# Shaping a minibinder for NfuA

A phenylalanine sits in a loop of our target, next to a tyrosine and a cysteine, in a site that also offers prolines and positively charged side chains. What should a binder set against such a surface? The target is the Fe/S biogenesis protein NfuA from Buchnera aphidicola subsp. Baizongia pistaciae, and its partner is a helical minibinder of 68 residues.

Target sequence: MVSVSQSAQNYFLNLLKKQKYGTNIRVYVKYPGTPVAKCGVSYCYKDDVTRLDVAFTMNKFIVYVYKPHIPYLRESKIDINVEECNSQLTLIAPYANKCYFIKNNDLKRRVENFLNLNINPQLSAHGGKVDLMNITESGYLSLKFSGGCNGCSMVQKTLKEGIEKQILAKFSEFKGVYDITQHNRGNHSYY

Starting binder: MLSLKELKKEYEKRKEDPREFFQWLFDKDAANVYRSIVALAENGIIDKETKYYYMELYIEYQEKYLNQ

Folding the sequences together gives this model.
């Protein structure tokens, strides 16, 4: 459920006083359930309300949410953050980028299958292998490269980058890939 | 996400049974079902009422998965 602080409600009310009668607030999600999901707030004019909108009554106005967006706005919070330049509206939506149609173990299995069927045969030609270690809450894959493909050479770097591109092209659910390979032996180029 | 060209092609194959297209899209790319429906509507491939119908299916699937 979207939680709107009292100070945020006062801020919205002041904005709404400048709008035509019947104008309220909309909370929305762009690209819901993907790693690039973005949430926002906009005016909701009377004519913009649809039969799929759900109304949440605040003290002095309504917050409309398009019904498909509601699961992605679970435990979301809207507040005013005081900054040097001005008060800033903040919206935190911990589930906006979560694809709840795919359970974590199903997605993990799909990625592991892809690595084993499509990626690891390519790596075996170099004596290497990649394993999926984790899928982060922020939408990243944590991969561990081992064997001959684990190094700092430009050839091995290019190979890793090509593999990462293939994974991201196959799975649109992810923002990117972390290489979490232990670099004790290859940890010589932080500088 | 599938390209708009591919989405249009696959929609045209299955448009006589909208549940079939929706299920195909869901099976193919569950994370991007919402975006794909929006893209089809924004590019005039489906009309407003068809978009509404697919969003009702989307809600139906959301409820199914939330209640598991």
């Amino acid at each position: 459920m979207v939680s709107v602080s009292q100070s945020a409600q006062n801020y919205f009310l002041n904005l709404l006083k400048k709008q035509k009668y019947g104008t309220n607030i909309r909370v929305y999600v762009k690209y819901p359930g993907t790693p690039v999901a973005k949430c926002g707030v906009s005016y909701c004019y009377k004519d913009d309300v649809t039969r799929l909108d759900v109304a949440f009554t605040m003290n002095k106005f309504i917050v409309y949410v398009y019904k498909p967006h509601i699961p992605y706005l679970r435990e979301s919070k809207i507040d005013i953050n005081v900054e040097e330049c001005n008060s800033q509206l903040t919206l935190i939506a911990p589930y906006a980028n979560k694809c709840y149609f795919i359970k974590n173990n199903d997605l993990k299995r799909r990625v592991e299958n892809f690595l084993n069927l499509n990626i690891n045969p390519q790596l075996s030609a170099h004596g290497g292998k990649v394993d999926l270690m984790n899928i982060t809450e922020s939408g990243y894959l944590s991969l561990k490269f081992s064997g001959g493909c684990n190094g700092c050479s430009m050839v091995q770097k290019t190979l890793k980058e090509g593999i990462e591109k293939q994974i991201l092209a196959k799975f649109s659910e992810f923002k990117g890939v972390y290489d979490i390979t232990q670099h004790n032996r290859g940890n010589h180029s932080y500088y | 996400m599938l390209s708009l060209k591919e989405l249009k092609k696959e929609y045209e194959k299955r448009k006589e049974d909208p549940r079939e297209f929706f299920q195909w899209l869901f099976d193919k790319d569950a994370a991007n079902v919402y975006r794909s429906i929006v893209a089809l509507a924004e590019n005039g491939i489906i009309d407003k009422e068809t978009k509404y119908y697919y969003m009702e299916l989307y809600i139906e699937y959301q409820e199914k998965y939330l209640n598991q």

Every structure and binding outcome here comes from computation, and none from measurement. Each variant is built on and compared with the incumbent, the best design so far.

## 1. Y52L

Problem: Does Y52L, in binder helix 4, compromise predicted binding relative to the starting design?

Solution: Yes, severely, so the start remains the incumbent. The binder's Tyr52 lies against target Arg51 and Leu52 and hydrogen-bonds to the arginine. Leucine keeps both neighbours but cannot make that bond. The binder also shifts, losing contacts from its Tyr34 to target Tyr66 and Pro68. The missing polar link may have steadied this pose.

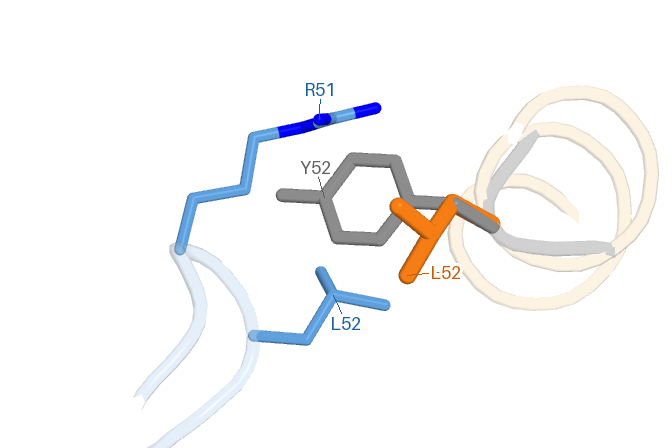
Y52L beside target Arg51 and Leu52, with the old side chain gray, the new one orange and target residues blue. Only one of the repeated predictions is pictured each time, with dashes for its possible hydrogen bonds; the discussion ignores those that don't recur across predictions.

## 2. Y53D

Problem: How should Y53D, also in helix 4, rank against the incumbent?

Solution: Above it in predicted binding, and the substitution is carried forward. The binder's Tyr53 has no stable partner, whereas aspartate forms a salt bridge with target Arg51. The pose adjusts, bringing binder Met55 onto target Pro68. Pairing opposite charges is the likely benefit.

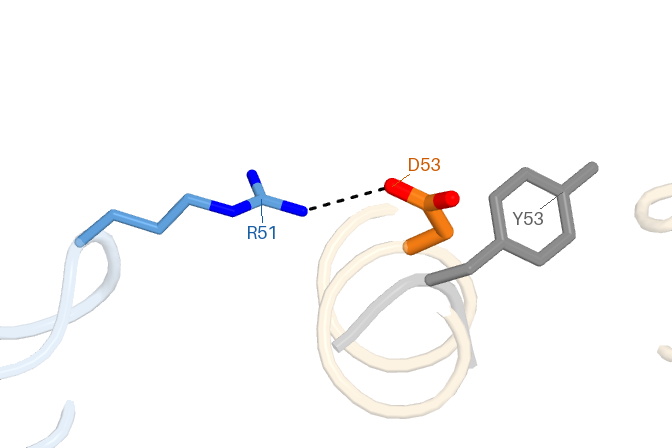
Y53D with target Arg51.

## 3. F26I+Y65E

Problem: With F26I+Y65E, in helices 2 and 4, would the binder hold on more firmly?

Solution: No, the modelled hold is about as firm as before, and neither substitution is kept. Isoleucine preserves position 26's contact with target Phe101, while position 65 leaves that ring for target Tyr100 and Ile102. The shifted binder loses its Asp53 salt bridge but gains others elsewhere, which may offset the loss.

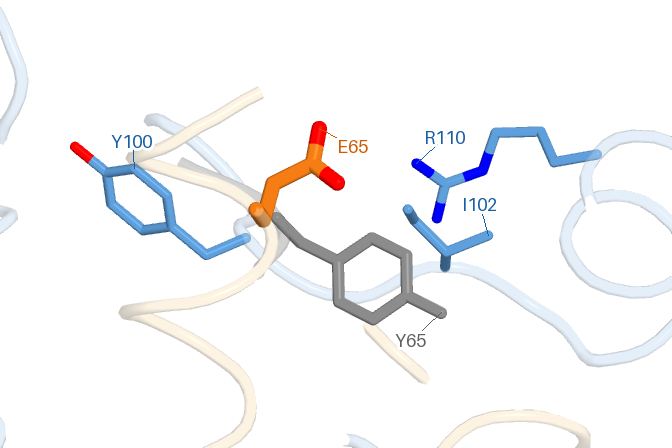
Y65E with target Tyr100, Ile102 and Arg110.

## 4. Y52L alongside Asp53

Problem: Does Y52L weaken binding now that the binder carries Asp53?

Solution: No, it is predicted to match the incumbent, which stays. Leucine still touches target Thr50, Arg51 and Leu52, though it misses Tyr66. Why the contrast with variant 1? Plausibly, the binder's Asp53 now secures the arginine, leaving position 52 mainly a packing job that leucine can do.

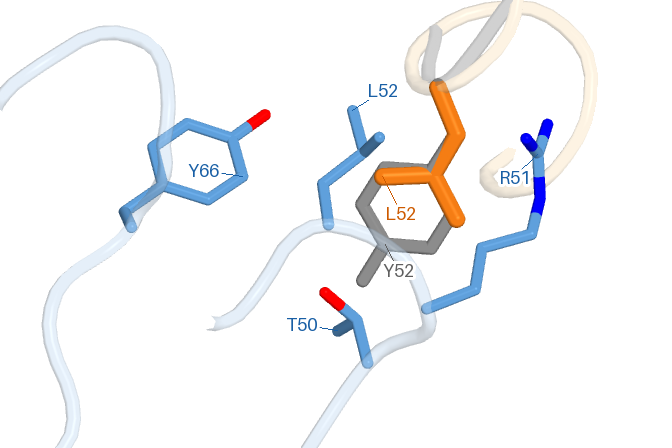
Y52L among target Thr50, Arg51, Leu52 and Tyr66.

## 5. Q68E

Problem: Where does Q68E, at the binder's C-terminus, rank in predicted binding?

Solution: Level with the incumbent, so it is set aside. Glutamine makes no lasting contact, while glutamate forms a salt bridge with target Lys103. A charge pair at a presumably mobile chain end may barely repay the cost of displacing water.

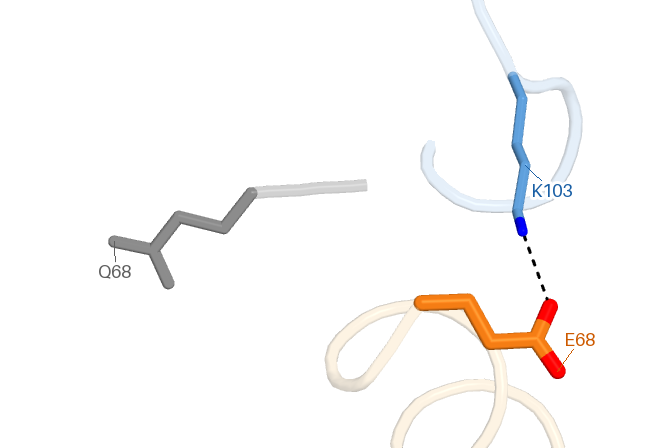
Q68E with target Lys103.

## 6. A30M+Q62F

Problem: Would A30M+Q62F, in a binder loop and helix 4, tighten the grip?

Solution: No, the computed grip is far weaker, and both are dropped. In the incumbent, Ala30 touches target Phe101, while Gln62 hydrogen-bonds to the backbone of target Pro68 and rests against Pro71 and Phe101. The variant cannot be placed reliably on the target. Phenylalanine cannot supply that hydrogen bond, but this pair does not tell us which substitution is responsible.

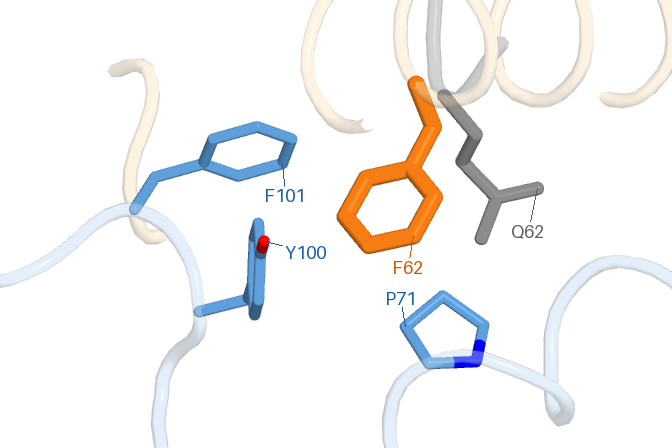
Q62F with target Pro71, Tyr100 and Phe101.

## 7. Y52Q

Problem: Does Y52Q cost the binder any predicted affinity?

Solution: Yes, a great deal, and tyrosine stays. Glutamine hydrogen-bonds to target Arg51 and still meets target Leu52, but gives up Thr50 and Tyr66. A bond to the arginine is apparently not enough. Since leucine is tolerated on this same incumbent, the position seems to need a substantial nonpolar surface.

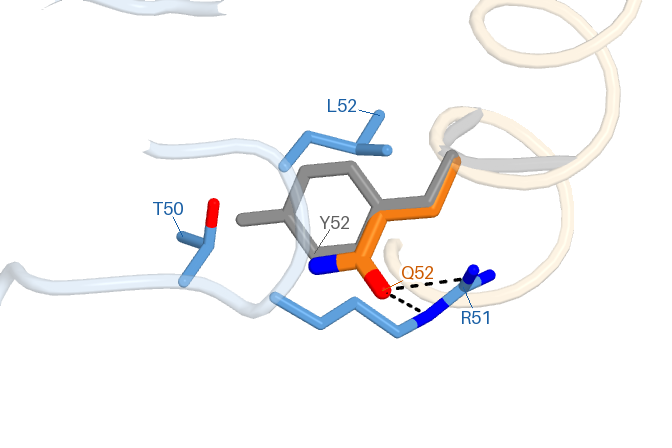
Y52Q beside target Thr50, Arg51 and Leu52.

## 8. I59A

Problem: How should we rank I59A, midway along helix 4?

Solution: Below the incumbent in modelled binding, so it is not kept. The binder's Ile59 reaches target Lys67 and Pro68, whereas alanine reaches only the lysine. Binder Tyr34 also loses touch with that proline. A lone methyl group is probably too small to cover the proline ring.

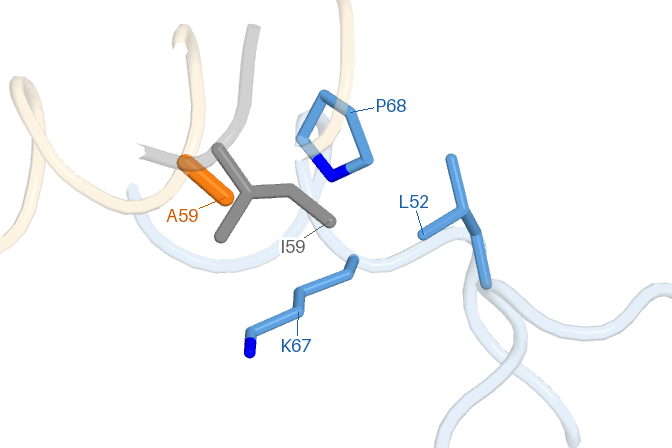
I59A with target Leu52, Lys67 and Pro68.

## 9. Q62Y

Problem: Would a binder carrying Q62Y cling more tightly?

Solution: No, it is expected to bind far less tightly, and the incumbent stands. No trustworthy pose emerges, so we cannot describe the tyrosine's contacts. This time, however, position 62 changes alone. Glutamine's slender amide reaches the backbone of target Pro68, and a rigid ring probably cannot reproduce that geometry, even with a hydroxyl.

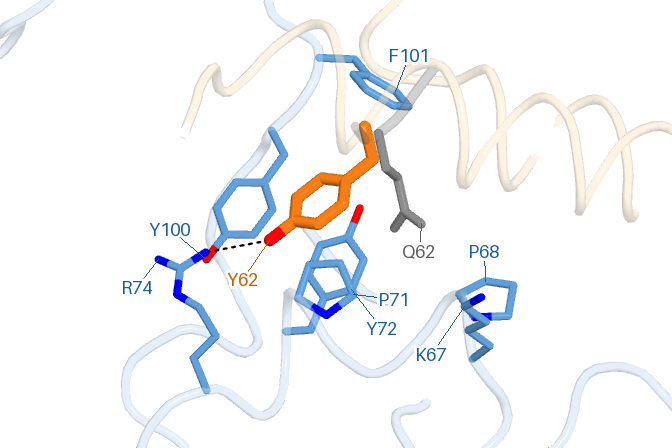
Q62Y amid target residues including Pro68, Pro71, Tyr100 and Phe101.

## 10. K28A+Q62F

Problem: Does K28A+Q62F, in helices 2 and 4, compromise binding?

Solution: Yes, the predicted loss is large, and neither is retained. Binder position 28, previously without a steady partner, gains a hydrogen bond from its backbone to target Lys103. Binder Phe62 lies against target Pro71, Tyr100 and Phe101, but the bond to Pro68 is gone. The two effects cannot be separated, although the result agrees with variant 9.

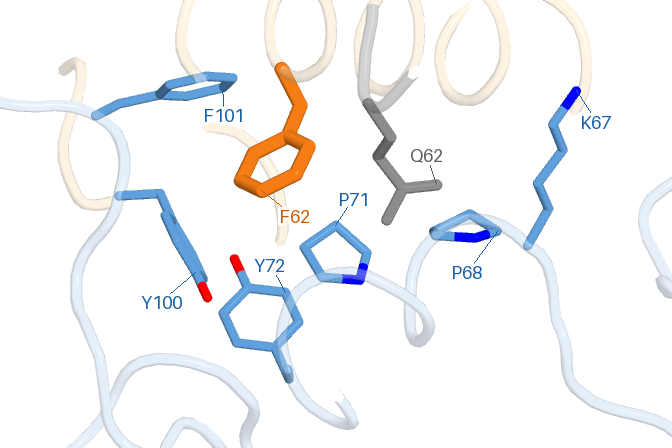
Q62F amid target residues including Pro68, Pro71, Tyr100 and Phe101.

## 11. R35M+Y52L

Problem: Where should R35M+Y52L, in helices 3 and 4, stand against the incumbent?

Solution: Slightly above it in predicted binding, and both are carried forward. The binder's Arg35 only grazes target Thr34, whereas methionine settles against target Tyr31. Leucine retains target Arg51, Leu52 and Tyr66, and a shifted pose brings binder Glu56 and Ile59 onto target Leu52. Since Y52L alone is neutral in variant 4, methionine against an aromatic ring may supply the small edge, at least in leucine's company.

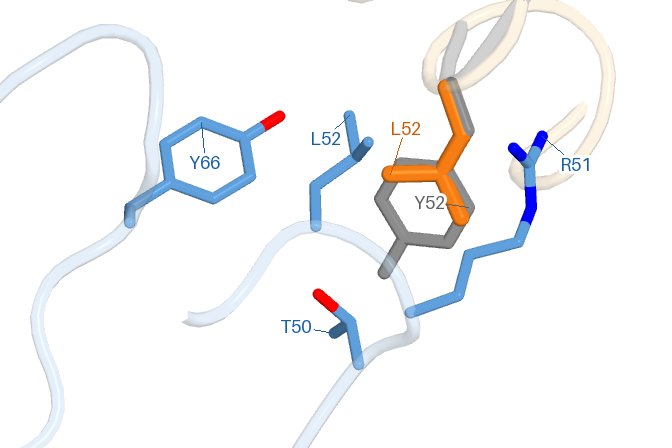
Y52L with target Thr50, Arg51, Leu52 and Tyr66.

## 12. R14T+L52Q

Problem: Given R14T+L52Q, in helices 1 and 4, would the binder hold more firmly?

Solution: No, far less firmly by prediction, and the pair is discarded. The incumbent's Arg14 has no regular target contact, while its Leu52 meets target Arg51, Leu52 and Tyr66. The variant's placement is too uncertain to read new contacts. Variant 7 casts suspicion on the glutamine, though the threonine may contribute.

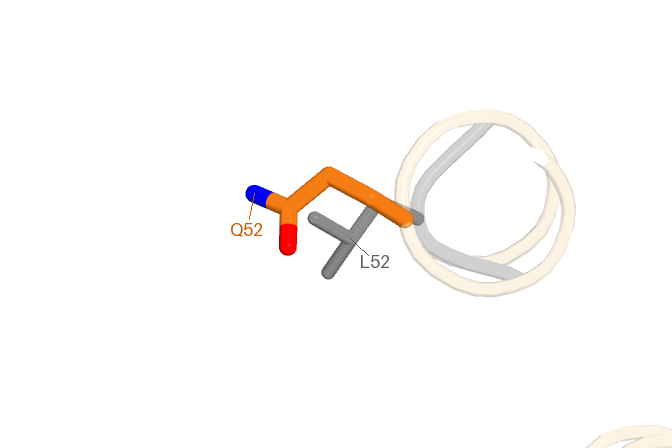
L52Q, with no target residue near enough to be drawn.

## 13. A30W

Problem: Does the loop substitution A30W impair predicted binding?

Solution: Yes, so alanine stays. It merely brushes target Cys99 and Phe101, while tryptophan spreads across both, along with Ile102, Lys103 and Asp106. Meanwhile, binder Gln62 loses its packing against target Pro68. Bulk in the loop may disturb a more valuable fit nearby, so extra contact need not mean a better design.

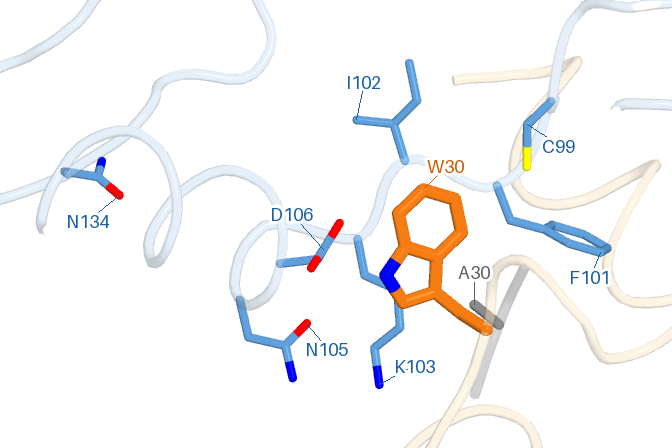
A30W with target residues including Cys99, Phe101, Ile102, Lys103 and Asp106.

## 14. I59V

Problem: How does I59V rank against the incumbent?

Solution: Above it in computed binding, making it the new incumbent. Valine gives up target Leu52 but keeps Lys67 and Pro68, and binder Tyr65 gains target Lys103. Unlike alanine on the earlier incumbent, valine seems large enough to cover the proline. The contacts do not clearly explain its advantage over isoleucine.

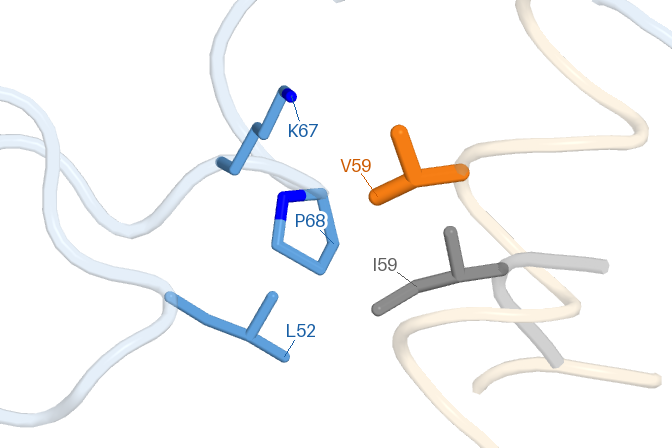
I59V with target Leu52, Lys67 and Pro68.

## 15. A31I

Problem: Would A31I, in the loop before helix 3, give a firmer hold?

Solution: No, the predicted hold is much the same, and alanine remains. It scarcely reaches target Cys99, whereas isoleucine contacts Cys99, Ser172 and Glu173, and nearby binder residues add hydrogen bonds. The contacts leave the lack of improvement unexplained.

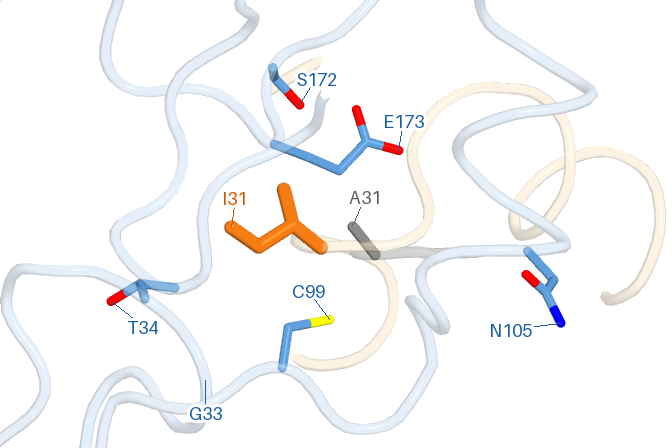
A31I with target residues including Cys99, Ser172 and Glu173.

## 16. Q68S

Problem: Does Q68S, at the binder's tail, compromise binding?

Solution: No, it is modelled as a match for the incumbent and is not adopted. Glutamine's glancing touch on target Lys103 gives way to a serine hydrogen bond with target Arg110. As in variant 5, a new polar contact at the terminus seems to matter little.

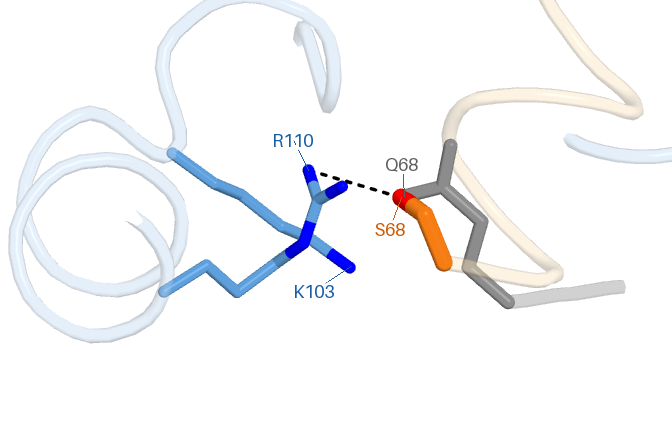
Q68S with target Lys103 and Arg110.

## What this target wants

The best design is variant 14, which carries R35M+Y52L+Y53D+I59V. It is predicted to bind far better than the start, and its interface is modelled with confidence.

Final binder: MLSLKELKKEYEKRKEDPREFFQWLFDKDAANVYMSIVALAENGIIDKETKLDYMELYVEYQEKYLNQ

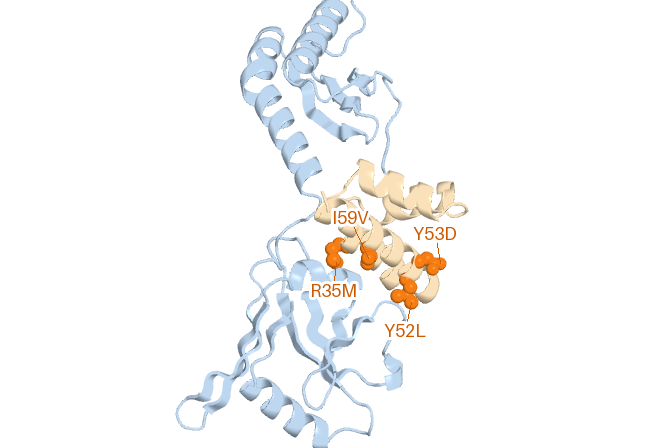
The final complex, with the target pale blue, the binder pale orange and the side chains that differ from the start as orange spheres.

The predictions favor an interface carried mainly by binder helix 4. At one end, they favor acidic side chains around target Arg51, supplied by binder Glu49, Asp53 and Glu56, though only position 53 is tested. Binder position 52 suits a sizeable hydrophobic residue: tyrosine, or leucine once Asp53 is present. Position 59 suits a branched nonpolar side chain against target Lys67 and Pro68, with valine preferred. Position 62 favors glutamine, whose amide bonds to the backbone of target Pro68.

Around this core, binder Phe26, Tyr58, Tyr61 and Tyr65 gather on target Phe101, the loop phenylalanine we began with. Binder Tyr34 hydrogen-bonds to target His69, and binder Met35 may add a little against target Tyr31.

On the binder, the predictions argue against aromatic rings at 62, glutamine at 52, leucine at 52 without Asp53, alanine at 59 and tryptophan at 30. Added contacts at positions 31 and 68 bring no clear predicted gain.